Engineer: An exposed tryptophan on a strand stands out at this site on the target, a thermonuclease family protein from Alphaproteobacteria.

Target sequence: MRAWALILLLAVAACSGMPRSLSWPVTGVVDGDTLRVRIDTLPGELADVSVRVRGIDTPERGQHANCARERRLAEDALRFTKGALERAKLVEFRNLGWDKYGGRVLADVLLDGRPLSDMLIAAGLARQYFGVGPKPNWCLPGRDEGRA

Starting binder: SEEELNKKVEKFIKEEAPEDLKEDLLKMLRKVVSLQKEKGKSFIEVAHELADKYFRKIQEAKERGEPPDPKVERAFKILSELAIIYIVLAAES

Predicted complex (target, then binder):
């Protein structure tokens, strides 16, 4: 057992390149575009980190919502993201950034190779947003949503 | 190397950090790097020791029914942000 453990540690060290993507355990969902993860390489008091899904905006929950429609869509987005994460066998994080105003990691989040951002947009629960200009107005139908 | 990563982190803070965080981040980075050299420890090991120290002080004040020392709260916040920057930049290398 000790010899096997030493071989395992040496094999991991010898085979360790910088991974192209990271796989952190998801410990919670804050809202449709924000996850909690555990980054085990950080100290325990700092290891629980929020990850913001890059390139989208989802409706705001609770008192940050501007209307009842936004509040309802926010709960739908939360449930969608929770369900998608529960079904995923592999959750990966790529293209990391520092969200300096939120104390968060920005990342592309991949569920079994599919971007969570794309899944949320296809469900009508996120809109494309790269942090430039005003956020989408969730109290009005989007152009695509309003056509029906 | 970790020395190269520390230089990358310093450059990133100088170039990208908001003005209200920049000097405190640089100061914390210098403290961590100094302790790394003194103790022969990694960034993460030093960050762990500092985080434990700051967190314990914050908890002890709360247990006494007192507000935590604002300097300690600030230091813990700055260390947390520095750790995120470190992880982000380490993933790029």
């Amino acid at each position: 057992m000790r010899a096997w453990a030493l071989i395992l540690l040496l094999a991991v060290a010898a085979c360790s390149g910088m991974p192209r993507s990271l796989s952190w355990p998801v410990t919670g969902v804050v809202d449709g575009d924000t996850l909690r993860v555990r980054i085990d390489t950080l100290p325990g008091e700092l290891a629980d980190v929020s990850v913001r899904v890059r390139g989208i905006d989802t409706p705001e929950r609770g008192q940050h919502a501007n209307c009842a429609r936004e509040r309802r869509l926010a709960e739908d987005a939360l449930r969608f993201t929770k369900g998608a994460l529960e079904r995923a066998k592999l959750v990966e994080f790529r293209n990391l950034g520092w969200d300096k105003y939120g104390g968060r990691v920005l990342a592309d989040v991949l569920l079994d190779g599919r971007p969570l951002s794309d899944m949320l947009i296809a469900a009508g629960l996120a809109r494309q947003y790269f942090g430039v200009g005003p956020k989408p107005n969730w109290c009005l139908p989007g152009r695509d949503e309003g056509r029906a | 190397s970790e020395e190269e990563l520390n230089k990358k982190v310093e450059k990133f803070i100088k170039e990208e950090a908001p003005e209200d965080l920049k000097e405190d981040l640089l100061k914390m980075l210098r403290k961590v790097v100094s302790l790394q050299k003194e103790k022969g420890k990694s960034f993460i090991e030093v960050a762990h020791e500092l985080a434990d120290k700051y967190f314990r002080k914050i908890q002890e004040a709360k247990e006494r029914g007192e507000p935590p020392d604002p300097k300690v709260e600030r230091a813990f916040k700055i260390l947390s942000e520095l750790a995120i920057i470190y992880i982000v930049l380490a993933a790029e290398s």

How does this 93-residue minibinder sit?

Analyst: Its Phe12, Leu21, Leu25, Glu81, Ile84 and Ile85 gather around that tryptophan, the target's Trp98. Its third and fourth helices cover the target's stretch from Leu42 to Leu46. All structures and binding effects here are predictions, not measurements.

Engineer: Each variant is compared with the reference, the best binder so far. What about binder histidine 48 to aspartate? The histidine rests on the target's Pro43.

Analyst: The predicted effect is strongly negative, and no reliable pose emerges. A short, charged side chain may be a poor cover for proline in these surroundings.

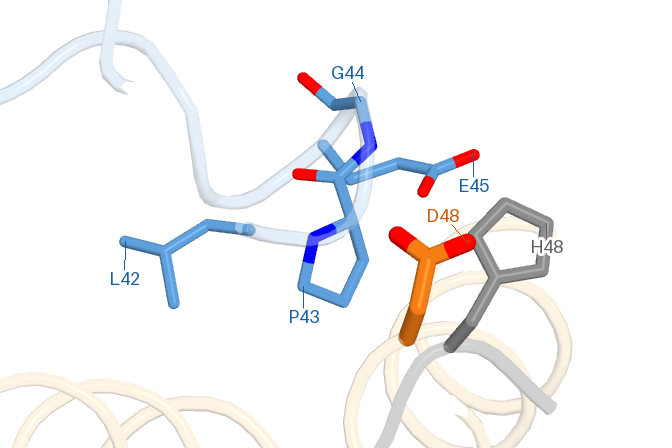
Histidine 48 to aspartate, overlaid on the earlier pose near target Pro43 and Glu45, with the old side chain gray, the new one orange and target residues blue. Each close-up shows one of several predicted models, with close polar atoms joined by dashes; only those that persist from model to model count as bonds in the text.

Engineer: And phenylalanine 55 to isoleucine? The ring lies against the target's Glu45.

Analyst: That swap is computed to be favorable and enters the reference. Ile55 still meets Glu45, while binder Ala83 gains target Leu42 and binder Ala51 loses Pro43. The smaller side chain may let the helices settle differently.

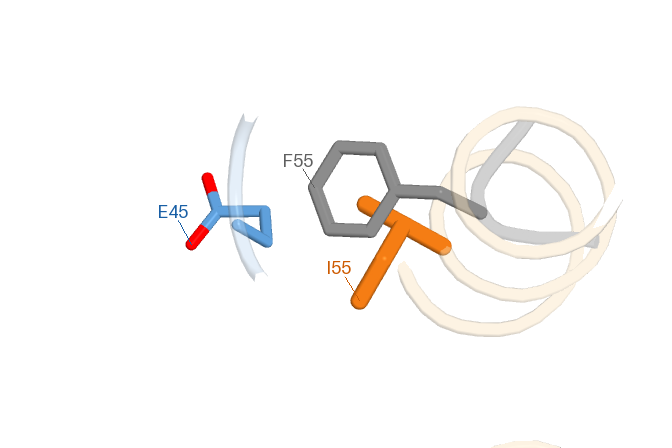
Phenylalanine 55 to isoleucine beside target Glu45.

Engineer: What if the cover on target Pro43 changes from histidine 48 to tryptophan?

Analyst: The variant is inferior by the score. The indole reaches both Pro43 and Gly44 of the target, so lost contact doesn't explain it.

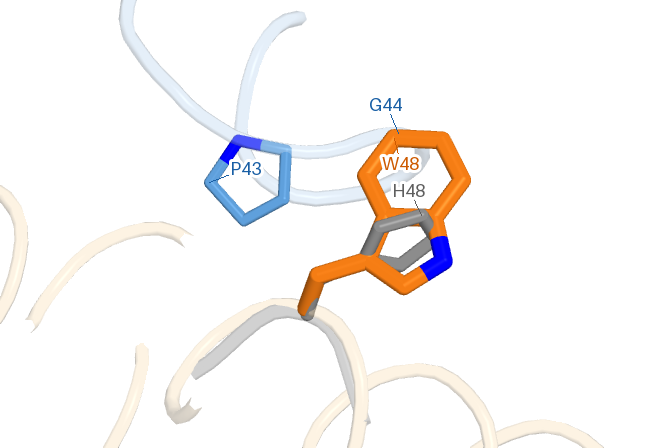
Histidine 48 to tryptophan by target Pro43 and Gly44.

Engineer: Take phenylalanine 12 to tyrosine, proline 18 to methionine and isoleucine 55 to asparagine together. On the target, the first touches Trp98, the second Trp98 and Lys100, and the third Glu45.

Analyst: The set is expected to reduce affinity. Tyr12 keeps Trp98, and Asn55 hydrogen-bonds to Glu45. Met18 leaves Trp98 for target Tyr101 and forms a backbone hydrogen bond with Lys100. Binder Ala83 loses Leu42. No single swap can be blamed.

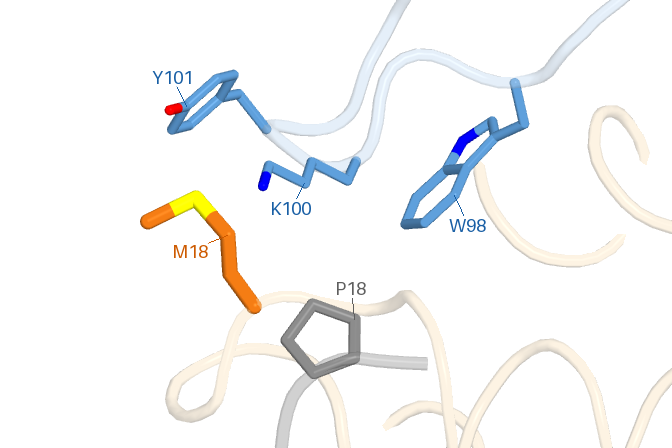
Proline 18 to methionine near target Trp98, Lys100 and Tyr101.

Engineer: How does alanine 51 to methionine fare? The alanine touches target Leu46.

Analyst: It is computed to be very unfavorable. Met51 keeps Leu46, but the binder shifts. Its Ile87 gains target Trp24, while its Phe76, Ala83 and Ile84 lose Leu46, Leu42 and Val49, respectively. Methionine seems to disturb the neighboring packing.

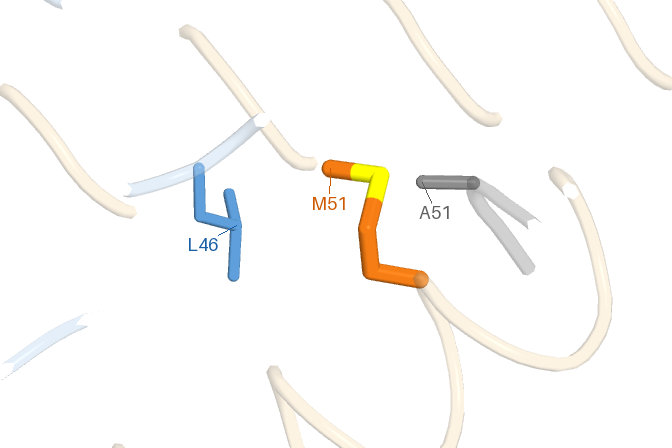
Alanine 51 to methionine against target Leu46.

Engineer: And isoleucine 87 to valine, where the binder meets the target's Ile39 and Leu42?

Analyst: The predicted effect is positive, and Val87 is carried forward. Both contacts remain with one carbon fewer, suggesting that this hydrophobic spot suits a compact side chain.

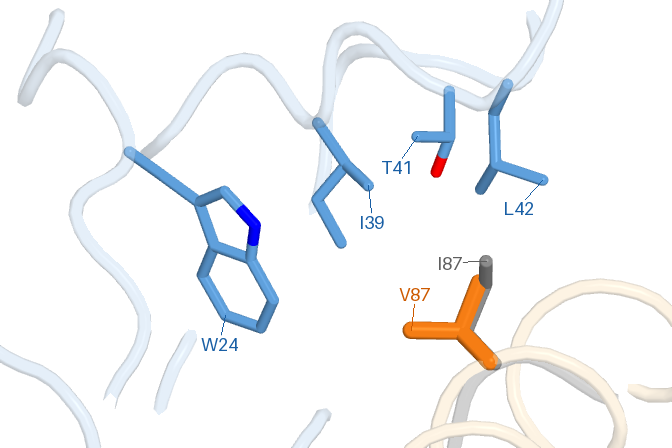
Isoleucine 87 to valine among target Trp24, Ile39 and Leu42.

Engineer: Binder Ile85 leans on target Trp98. What comes of isoleucine 85 to tyrosine?

Analyst: The result is far inferior by the score. Tyr85 keeps Trp98 and hydrogen-bonds to the target's Gly97 backbone, and binder Ile84 and Val88 gain contacts. However, binder Glu16 and Pro18 lose target Lys100, and binder Leu79 loses Leu46. The ring may push the binder out of its seat.

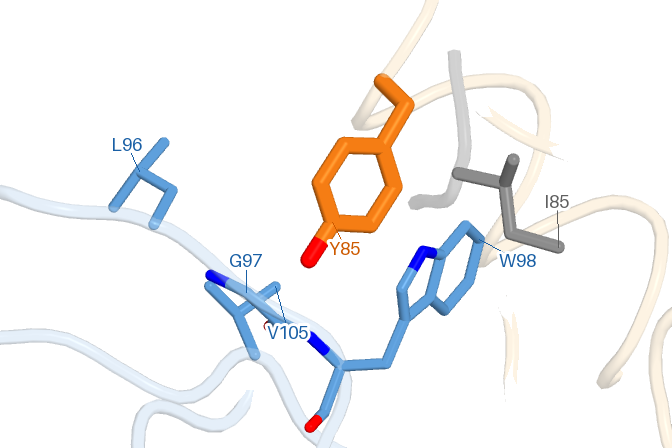
Isoleucine 85 to tyrosine near target Gly97 and Trp98.

Engineer: What about valine 87 to methionine, at the contact with target Ile39 and Leu42?

Analyst: Affinity is expected to fall. Met87 leaves both for target Trp24, and binder Ala83, Ile84 and Ala91 lose Leu42, Val49 and Leu96, respectively. The longer chain probably doesn't fit where valine sits.

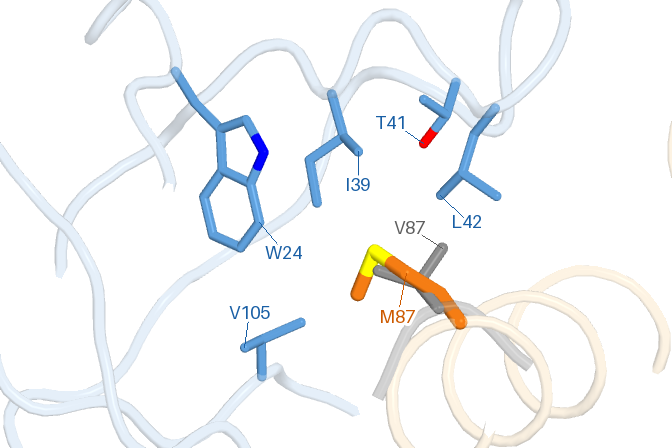
Valine 87 to methionine among target Trp24, Ile39 and Leu42.

Engineer: Binder Glu81 hydrogen-bonds to target Trp98 and lies against it and Gly103. How about glutamate 81 to methionine?

Analyst: That is computed to be highly unfavorable, with no dependable pose. Methionine has similar reach but lacks the carboxylate, which plausibly anchors the indole by accepting its hydrogen bond.

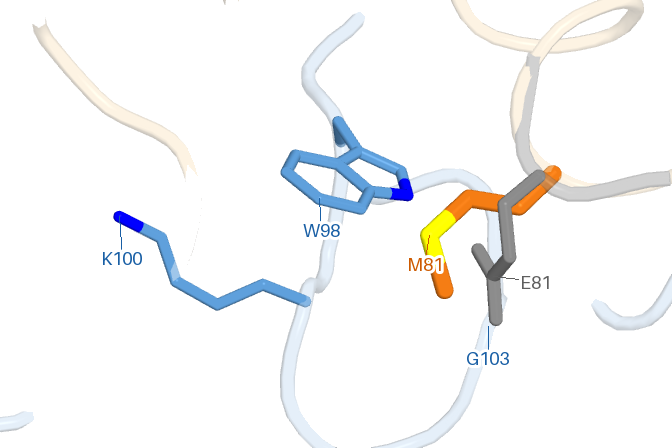
Glutamate 81 to methionine, overlaid on the earlier pose near target Trp98 and Gly103.

Engineer: Now consider isoleucine 44 to valine, histidine 48 to aspartate and alanine 51 to lysine. The first two sit on target Pro43, the third on Leu46.

Analyst: The combination is superior by the score, and all three join the reference. Val44 and Asp48 keep Pro43. Lys51 runs along the target from Pro43 to Leu46 and forms a salt bridge with Glu45, though binder Phe76 loses that glutamate. Aspartate alone scores poorly, so context matters. The lysine may offset its charge, but the credit belongs to the set.

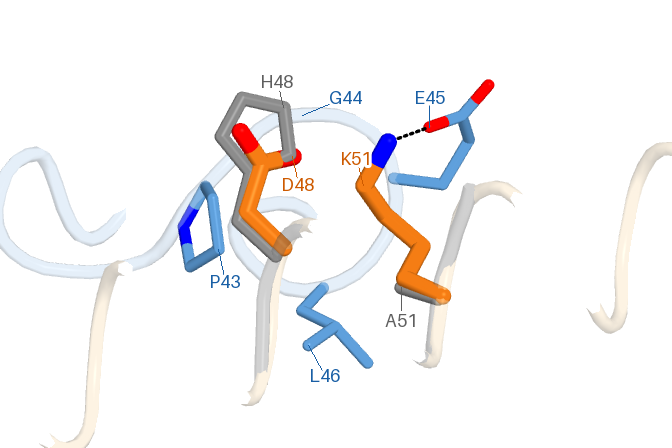
Alanine 51 to lysine and histidine 48 to aspartate along target Pro43 to Leu46.

Engineer: And glutamate 81 to threonine, at the hydrogen bond to target Trp98?

Analyst: A large drop in affinity is expected, and the pose becomes uncertain. Threonine is polar but probably too short. Taken with methionine, this suggests the position needs both reach and a good acceptor.

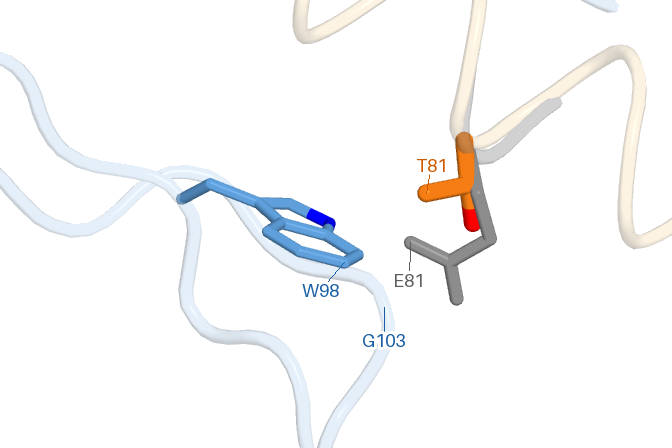
Glutamate 81 to threonine, overlaid on the earlier pose near target Trp98 and Gly103.

Engineer: What does leucine 79 to methionine do? The leucine touches target Leu46.

Analyst: The predicted effect is about neutral, so Leu79 stays. Methionine keeps the contact, and either hydrophobic chain appears adequate.

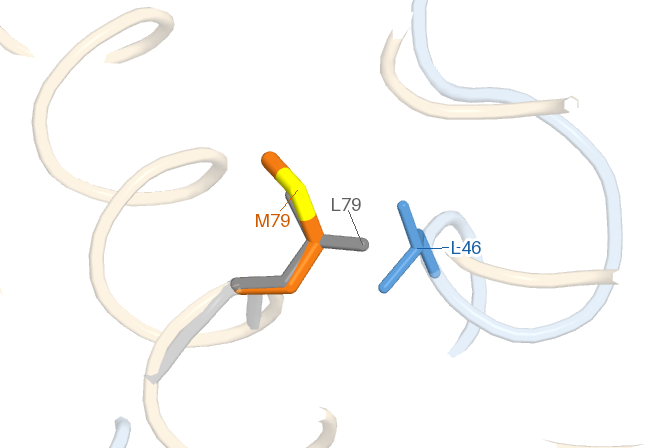
Leucine 79 to methionine beside target Leu46.

Engineer: With Asp48 now resting on target Pro43, what about aspartate 48 to isoleucine?

Analyst: It ranks as markedly inferior by the score. Ile48 still touches Pro43, but binder Val44 loses it, and binder Ile84 loses target Arg104. Isoleucine may fit awkwardly or deprive binder Lys51 of a helpful neighboring charge.

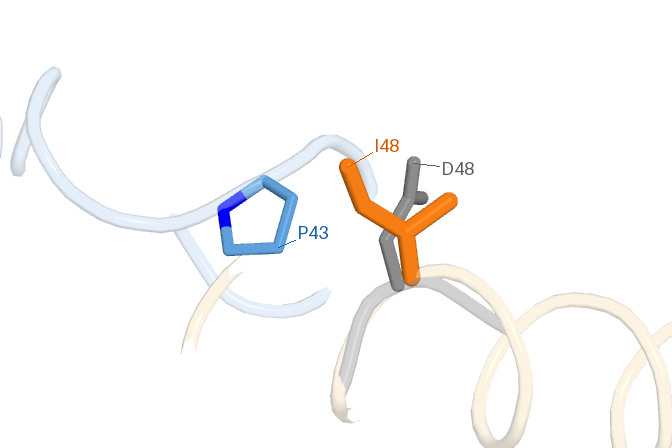
Aspartate 48 to isoleucine at target Pro43, with the old binder overlaid on the new pose.

Engineer: How about glutamate 16 to glutamine, alanine 17 to glutamate and lysine 51 to isoleucine? On the target, Glu16 has a backbone hydrogen bond with Lys100, Ala17 touches Trp98, and Lys51 spans Pro43 to Leu46.

Analyst: Together they are computed to be unfavorable. Gln16 moves to Trp98, Glu17 only grazes Lys100, and Ile51 retains just Leu46. Binder Pro18 loses Trp98 and Lys100, and binder Phe76 loses Leu46. The missing salt bridge may contribute, but both patches change at once.

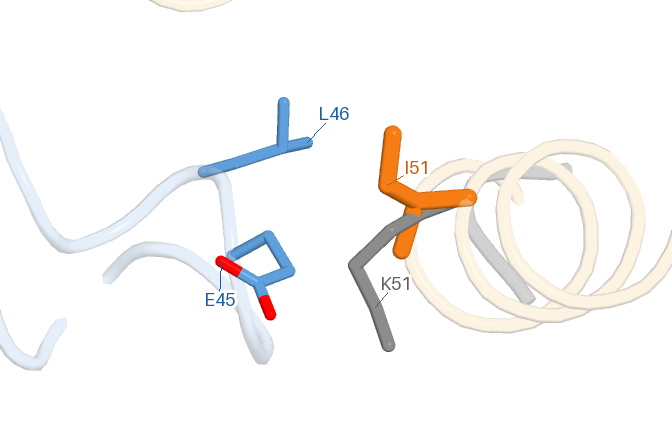
Lysine 51 to isoleucine near target Glu45 and Leu46, with the old binder overlaid on the new pose.

Engineer: And glutamate 16 to lysine, lysine 51 to alanine and valine 87 to isoleucine? The first bonds to target Lys100, the second bridges to Glu45, and the third here touches Trp24, Ile39 and Leu42.

Analyst: Their predicted effect is sharply negative. Lys16 finds no stable partner, Ala51 keeps only Leu46, and Ile87 lacks the Trp24 contact. Undoing the earlier valine swap and the salt bridge could both matter, as could placing a positive charge near Lys100.

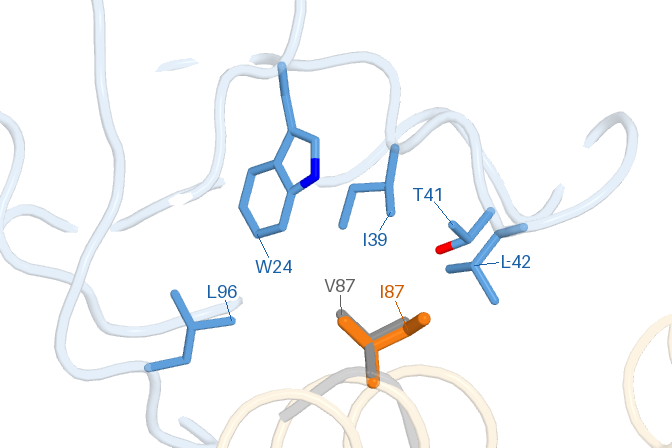
Valine 87 to isoleucine among target Trp24, Ile39 and Leu42.

Engineer: What about glutamate 16 to isoleucine alone, at that backbone bond with target Lys100?

Analyst: Expected affinity is essentially unchanged, and Glu16 stays. The bond survives, presumably because it doesn't depend on glutamate's side chain.

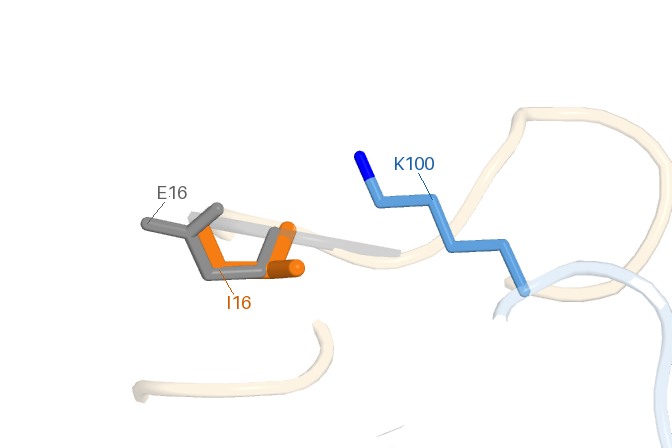
Glutamate 16 to isoleucine beside target Lys100.

Engineer: Which design comes out best overall?

Analyst: The one carrying Val44, Asp48, Lys51, Ile55 and Val87. It is far superior to the start by the score, with a confidently predicted interface.

Final binder: SEEELNKKVEKFIKEEAPEDLKEDLLKMLRKVVSLQKEKGKSFVEVADELKDKYIRKIQEAKERGEPPDPKVERAFKILSELAIIYVVLAAES

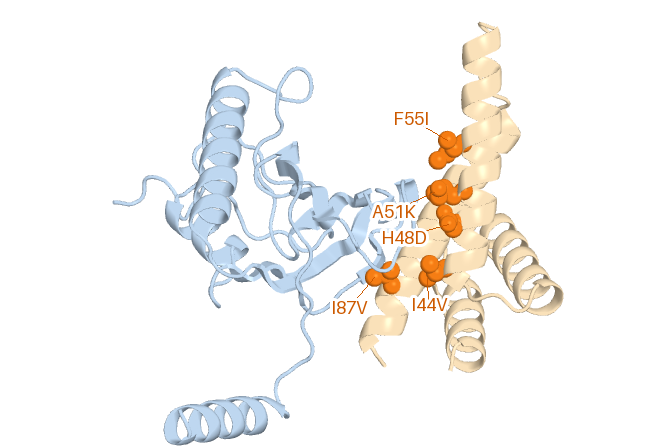
The final complex, with the target pale blue, the binder pale orange and side chains that differ from the start as orange spheres.

Engineer: So what does this target want from a binder?

Analyst: The predictions favor a hydrophobic cradle for its Trp98, including binder Phe12, Pro18, Leu21, Leu25, Ile84 and Ile85, with Glu81 supplying a hydrogen bond. Along the target's Pro43 to Leu46, they favor binder Val44, Asp48 and Lys51 as a set, with the lysine pairing with Glu45, plus isoleucine at 55. Against target Ile39 and Leu42, they prefer a compact valine at binder position 87. Binder position 79 tolerates methionine, and 16 tolerates isoleucine.

They argue against replacing the binder's Glu81, introducing its Asp48 alone, or using tryptophan or isoleucine at 48, methionine at 51 or 87, or tyrosine at 85. A new contact tends not to pay when the surrounding ones are lost.